# Shaping a minibinder against a DUF2293 protein

The target is a DUF2293 domain-containing protein from Hyphomicrobiales.

Target sequence: MSKFTYDIAAEHIRRKHPGCPDFVVHYFATEIATRSWQRASLGKAVGITMQNYLRHYMTDYDGLLLSGLGRKEARARVQPLVHAMLAIWKREPTLHTDRLGDDAHGRAGISNDPE

Starting minibinder sequence: MKKVSDKEFEKIKKIFEDLLKSEGSDPQELPFKIVKVLKILSSKRLIELLEYLSDFVEKNPDEVNSENPEDVLDLLDQLIEGYKEMEKEKQ

The two are predicted to dock like this:
Amino acid sequence: MSKFTYDIAAEHIRRKHPGCPDFVVHYFATEIATRSWQRASLGKAVGITMQNYLRHYMTDYDGLLLSGLGRKEARARVQPLVHAMLAIWKREPTLHTDRLGDDAHGRAGISNDPE
Amino acid sequence: MKKVSDKEFEKIKKIFEDLLKSEGSDPQELPFKIVKVLKILSSKRLIELLEYLSDFVEKNPDEVNSENPEDVLDLLDQLIEGYKEMEKEKQ
């Protein structure tokens, strides 16, 4: 049985999902911290929490279930939005320099040595 | 079955604009309130509403009841991108 603190969850979300706005991070970290997790890593707990939230609050998933669609079919119907939002949140925010450019390749190509 | 009329849609835009400005509203709850109405709109109308609200926040950040209206704008723009992506995959 694992419990994650708000601070650990919020830090993980900000690191792995830097595009997620702060008040959304606050919501997810609070939700994760109030639950006990059965043999789940923090990354798994975050993923489960985000996907559940996106399905129920950003799609018509509940409406599809009420119309008689099976759970598996309803999840498949809304998965494109869930996937798109998770991909968007994994990107760097537009106000910050993308971390990828300096760490992956830039060190080999830079002639001077500021760091 | 008729879609939401233009007049009804204008009322919906005003309701959400007022929600963004309300001192009693918690900006953390804005996405949840948007989703309630978005379930009754077509995807096209949904994207139009989100674009209207995004434009409103961008042009009037001081009228938005949020300590950080840039976060609200970011979420609105993310929702626009997400719903547009969902529409492409329904083809």

Every structure and every effect on binding described here is computed, not measured.

## 1. V35→I/V72→T

What happens with V35→I in binder helix 2 and V72→T in helix 4? Predicted affinity is much lower, and the starting design remains the current lead.

V35 packs against target Y57 and M58, while V72 only grazes target F23. The candidate has no reliable pose. Isoleucine may crowd its site, or polar threonine may suit its surroundings poorly, but the two effects cannot be separated.

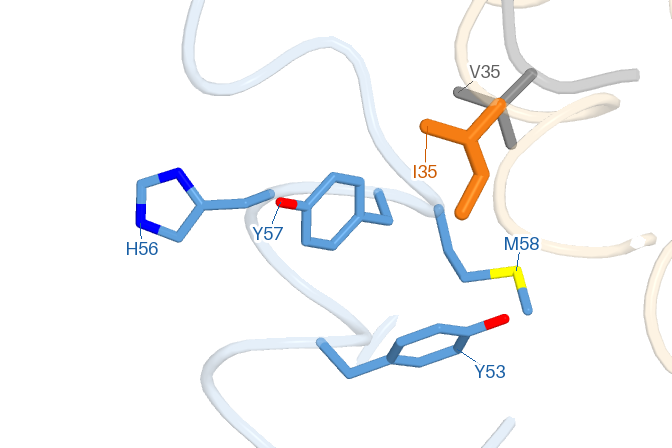
V35→I near target Y53, H56, Y57 and M58, with the old side chain gray, the new one orange and target residues blue. Throughout, dashed lines are the polar contacts of just the one model drawn; the discussion ignores those that don't recur across predictions.

## 2. E70→D/E85→D

Does it matter if two helix 4 glutamates are shortened, with E70→D/E85→D? The pair is predicted to impair binding severely and is dropped.

E70 brushes target L95 and E85 rests on target A84, whereas the candidate cannot be placed with confidence. Aspartate keeps the charge but has less reach and is less favorable in a helix, which could matter at either position.

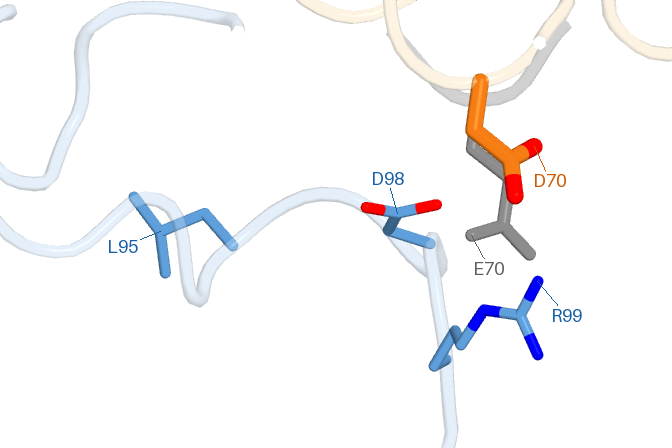
E70→D with target L95, D98 and R99.

## 3. P31→Y/M86→V

What of P31→Y in helix 2, together with M86→V in helix 4? They are predicted to improve binding, and both enter the current lead.

P31 contacts target M58 alone, while Y31 also reaches Y53 and Y57. V86 keeps methionine's contact with target L81 and adds P80. The pose shifts: binder E70 meets target H96, Q28 leaves target F23, and V35 leaves target M58. Broader aromatic packing is a plausible benefit, though neither replacement can take sole credit.

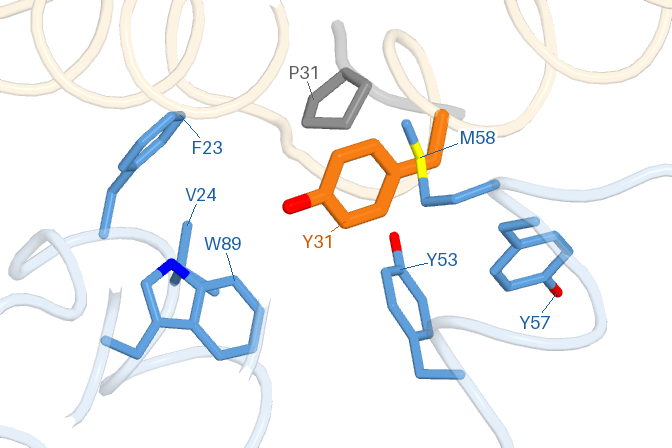
P31→Y among target F23, V24, Y53, Y57, M58 and W89.

## 4. Y83→F

What follows when Y83→F removes a hydroxyl from helix 4? The predicted effect is strongly negative, so tyrosine stays.

Y83 hydrogen-bonds to the backbone of target M58 and packs against target L81. Phenylalanine keeps the ring but cannot make that bond, and no dependable pose emerges. This suggests that the hydroxyl helps anchor the binder.

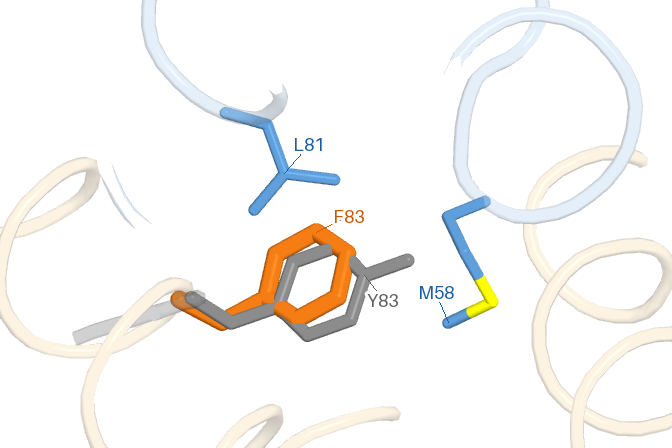
Y83→F laid onto the earlier design's pose, with target M58 and L81.

## 5. L73→K

How does L73→K, which puts a charge on helix 4, affect the design? Predicted affinity is higher, and K73 is carried forward.

Neither side chain touches the target steadily, and binder E70 loses its packing on target H96, so the contacts do not explain the gain. Lysine may simply suit this acidic helix better.

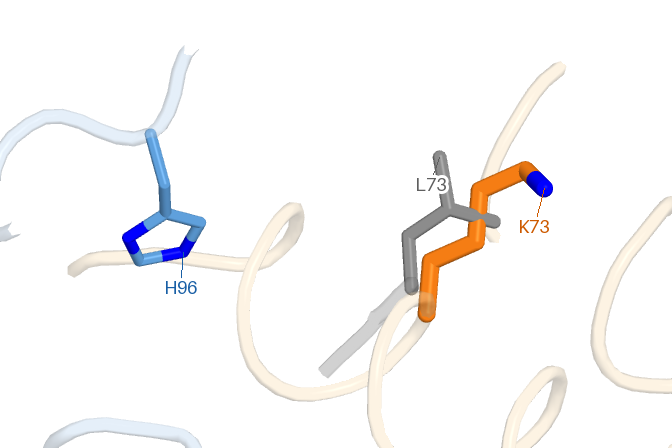
L73→K with target H96.

## 6. Q78→F

What does an aromatic ring do in helix 4 with Q78→F? It is predicted to be very harmful, and the current lead stands.

Q78 hydrogen-bonds to target W89 and the backbone of target G19, while packing against P21 and I88. With phenylalanine, the pose is uncertain. A bulkier group that can form neither bond probably fits this partly polar site badly.

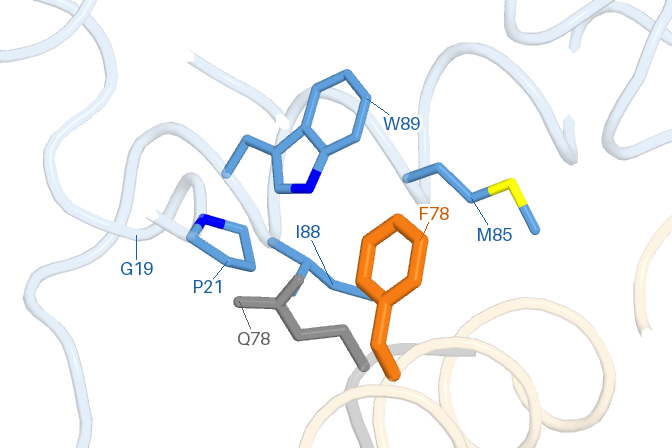
Q78→F among target G19, P21, M85, I88 and W89.

## 7. G82→F

And the same ring one turn along, with G82→F? Predicted affinity falls sharply, so glycine is retained.

G82 lightly touches target L81, A84, M85 and I88. These nonpolar neighbors might seem to invite a ring, yet the candidate finds no convincing pose. The likely reason is that the helices lie too close to admit one.

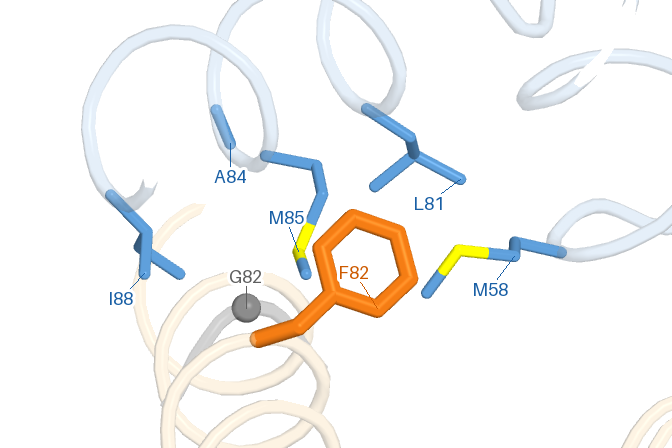
G82→F with target M58, L81, A84, M85 and I88.

## 8. L75→F/E81→Q

How do L75→F and E81→Q, both in helix 4, work together? They are predicted to be harmless but bring no clear gain, and neither is kept.

F75 extends leucine's packing on target F23 to V24 and M58. Q81 still contacts target I88 but loses glutamate's salt bridge to R91. Binder I34 also gains contact with target M58 as Y31 loses it. Extra packing may offset the lost charge pair, or both may matter little.

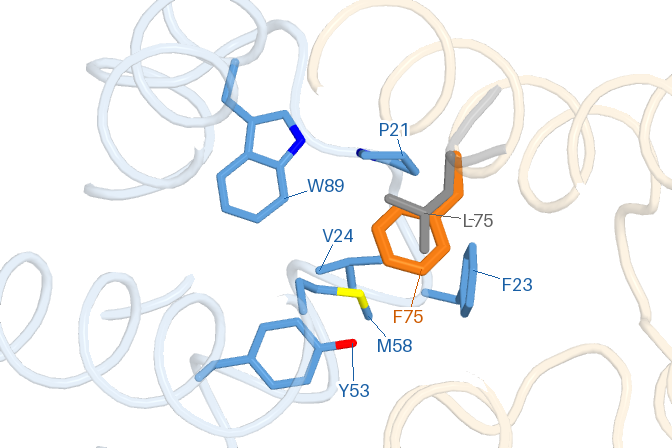
L75→F near target F23, V24 and M58, with the old binder laid onto the new pose.

## 9. Y83→L

How does an aliphatic side chain fare with Y83→L? It is predicted to impair binding greatly, and the current lead is unchanged.

Leucine offers nonpolar surface for target L81 but lacks tyrosine's hydrogen bond to the target M58 backbone. As with phenylalanine, the binder has no trustworthy placement. Hydrophobic packing alone appears insufficient here.

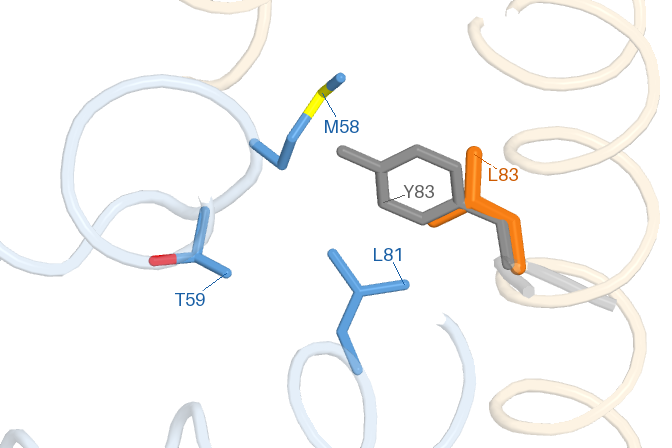
Y83→L laid onto the earlier design's pose, with target M58, T59 and L81.

## 10. G24→I/E81→W

What comes of G24→I in a binder loop, joined with E81→W in helix 4? The predicted effect is heavily negative, and both are set aside.

G24 skims target F23, while E81 packs on target I88 and pairs with R91. The candidate's pose is unresolved. Isoleucine could strain the loop, or tryptophan could crowd the interface. Since candidate 8 tolerates losing the salt bridge, that loss alone is a doubtful explanation.

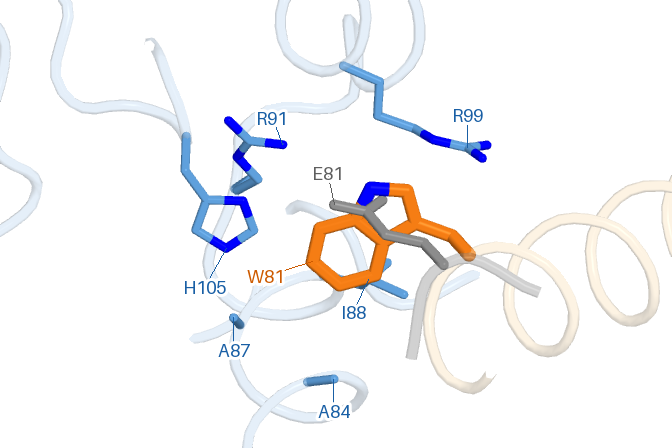
E81→W near target A84, A87, I88 and R91.

## 11. D71→E

What does one extra methylene do in helix 4 with D71→E? Predicted affinity is about the same, so aspartate stays.

D71 packs against target P21 and F23, close to the like charge of D22. E71 remains near that charge, packs on D22 and F23, and hydrogen-bonds to the F23 backbone. Binder V35 also regains target M58. The new contacts bring no net benefit, perhaps because the P21 contact is lost.

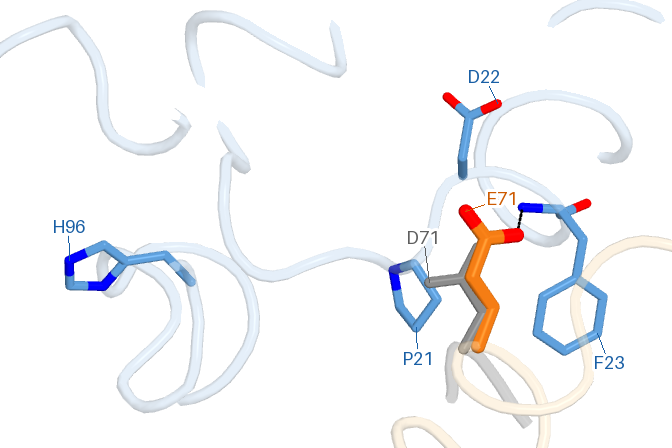
D71→E with target P21, D22, F23 and H96.

## 12. G82→F/Y83→M

What if neighbors in helix 4 change together, as G82→F/Y83→M? Predicted affinity is far lower, and the pair is discarded.

No reliable pose is found. F82 again adds bulk where glycine fits close to target L81, A84, M85 and I88, while M83 gives up the bond to the target M58 backbone. Because G82→F is already damaging alone, methionine's own effect is unknown.

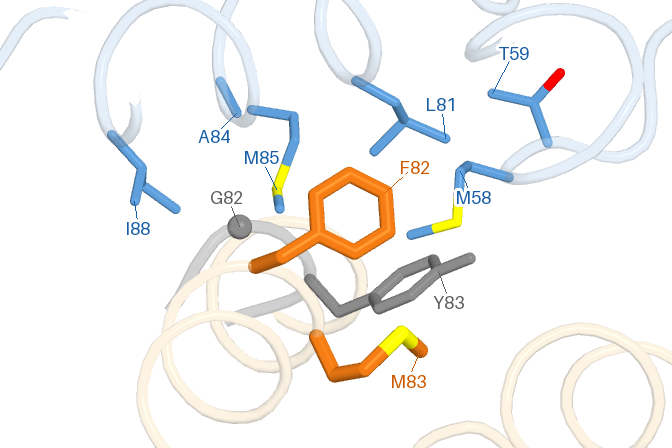
G82→F/Y83→M with target M58, T59, L81, A84, M85 and I88.

## 13. Q28→M

What results from trading an amide for a thioether in helix 2, with Q28→M? It is predicted to be helpful, and this candidate becomes the current lead.

Q28 by now packs only on target Y27. M28 contacts target F23, V24, Y27 and Y53, and its backbone hydrogen-bonds to Y53. Binder P27 loses its own bond to Y53 and its contact with Y27. Binder Y31 gains target F23, while V35 trades target Y57 for M58. A flexible, nonpolar side chain plausibly fits this aromatic patch better than an amide.

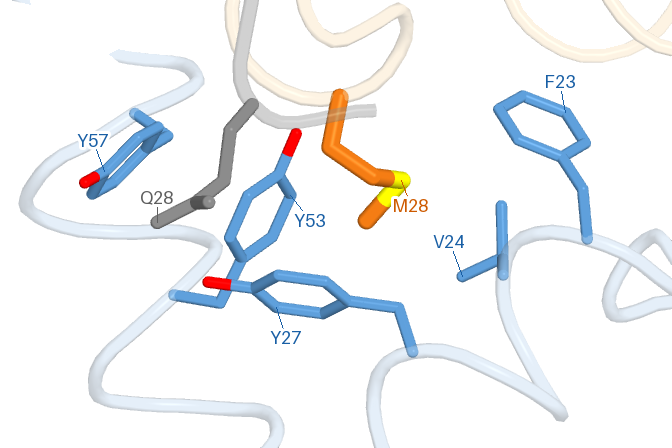
Q28→M among target F23, V24, Y27, Y53 and Y57.

## 14. V35→G

What happens when V35→G removes a side chain from helix 2? The predicted effect is positive, and G35 joins the current lead.

V35 packs on target M58 and T59, whereas glycine only grazes Y57 and M58. Binder F32 gains target Y27 and Y53, and L38 gains target M58. In exchange, M28 loses its backbone bond, and Y31 and L75 leave target M58. Removing bulk may let the helix settle differently, which would also fit the poor showing of isoleucine in candidate 1.

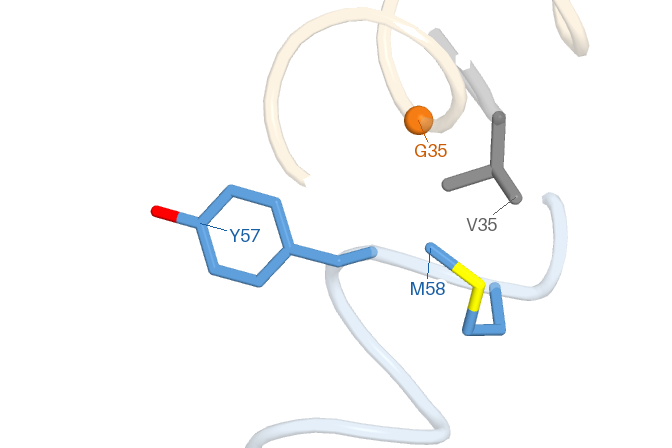
V35→G near target Y57 and M58, with the old binder laid onto the new pose.

## 15. K36→Q/D71→N

What is the effect of neutralizing two charges, with K36→Q in helix 2 and D71→N in helix 4? The pair is predicted to impair binding markedly and is not adopted.

Position 36 has no steady target contact either way. D71 packs on target P21 and F23, but N71 scarcely reaches F23. Binder Y31 gains target V24 and Y53, while E70 loses target H96, a contact the current lead has regained. The direct losses point toward position 71, though this pair cannot establish that.

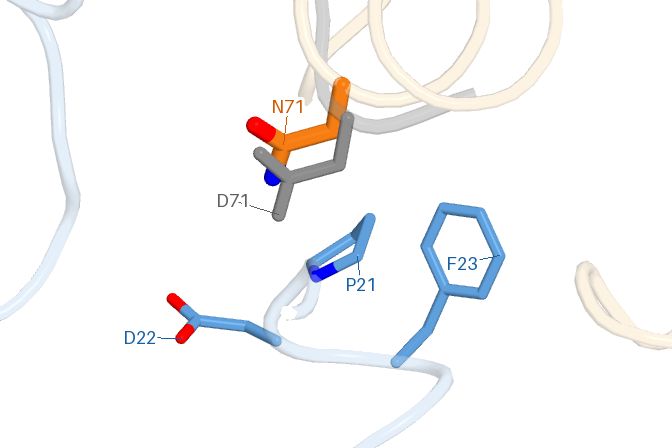
D71→N, made alongside K36→Q, with target P21, D22 and F23.

## 16. D71→N

What, then, does D71→N do alone? Predicted affinity is again much lower, so D71 remains.

Asparagine removes the like-charge pairing with target D22, yet loses P21 and most of its contact with F23. Binder Y31 again gains target V24 and Y53, while D74 loses a hydrogen bond to target H96. This replacement is enough to cause a large drop. Since glutamate is tolerated, the negative charge seems useful, although the contacts do not show why.

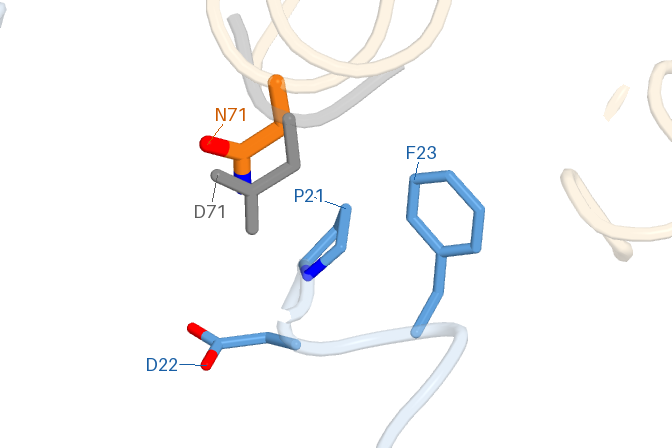
D71→N alone, with target P21, D22 and F23.

## 17. G82→A

How does a single methyl group fare in helix 4 with G82→A? It is predicted to be harmful, though less so than phenylalanine, and glycine stays.

Glycine's light contacts with target L81, A84, M85 and I88 give way to alanine packing on M85. Binder Y31 moves from target F23 to V24 and M58, and both E70 and D74 lose target H96. Even a methyl may push the helices out of their preferred fit.

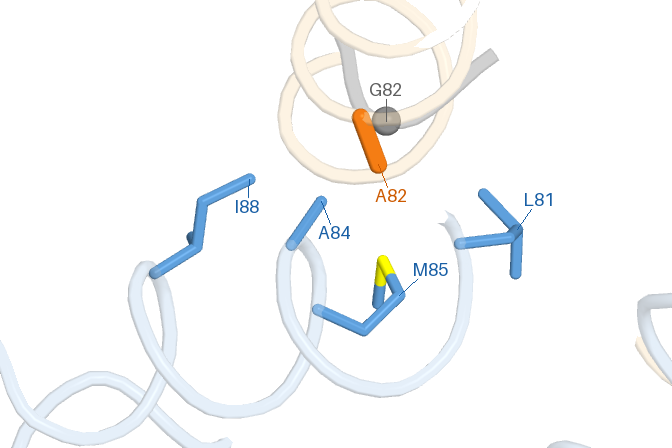
G82→A with target L81, A84, M85 and I88.

## What this target wants from a binder

The best design is candidate 14, which carries Q28→M, P31→Y, V35→G, L73→K and M86→V. Its interface is modelled with confidence, and its predicted binding is far better than that of the starting design.

Final sequence: MKKVSDKEFEKIKKIFEDLLKSEGSDPMELYFKIGKVLKILSSKRLIELLEYLSDFVEKNPDEVNSENPEDVKDLLDQLIEGYKEVEKEKQ

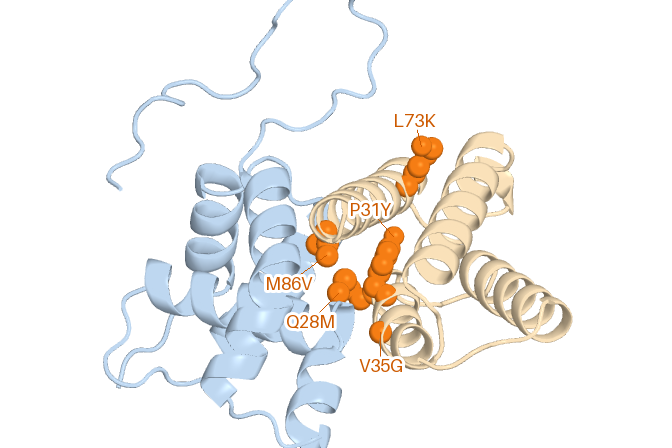
The final complex, with the target pale blue, the binder pale orange and side chains that differ from the start as orange spheres.

On binder helix 2, the predictions favor nonpolar and aromatic side chains at M28, Y31 and F32, which together cover target F23, V24, Y27, Y53 and Y57. They favor glycine at 35, with L38 packing on target M58 and K39 forming a salt bridge to target D60.

On helix 4, they favor two hydrogen-bonding anchors: Q78 for target G19 and W89, and Y83 for the target M58 backbone. Glycine is preferred at 82, an acidic side chain at 71, and lysine over leucine at 73. L75, L79 and V86 supply nonpolar packing, though their individual contributions are not isolated. The salt bridge from E81 to target R91 appears dispensable, at least alongside F75.

The predictions argue against adding any bulk at 82, replacing either anchor with a purely nonpolar side chain, or neutralizing D71 just because target D22 lies nearby.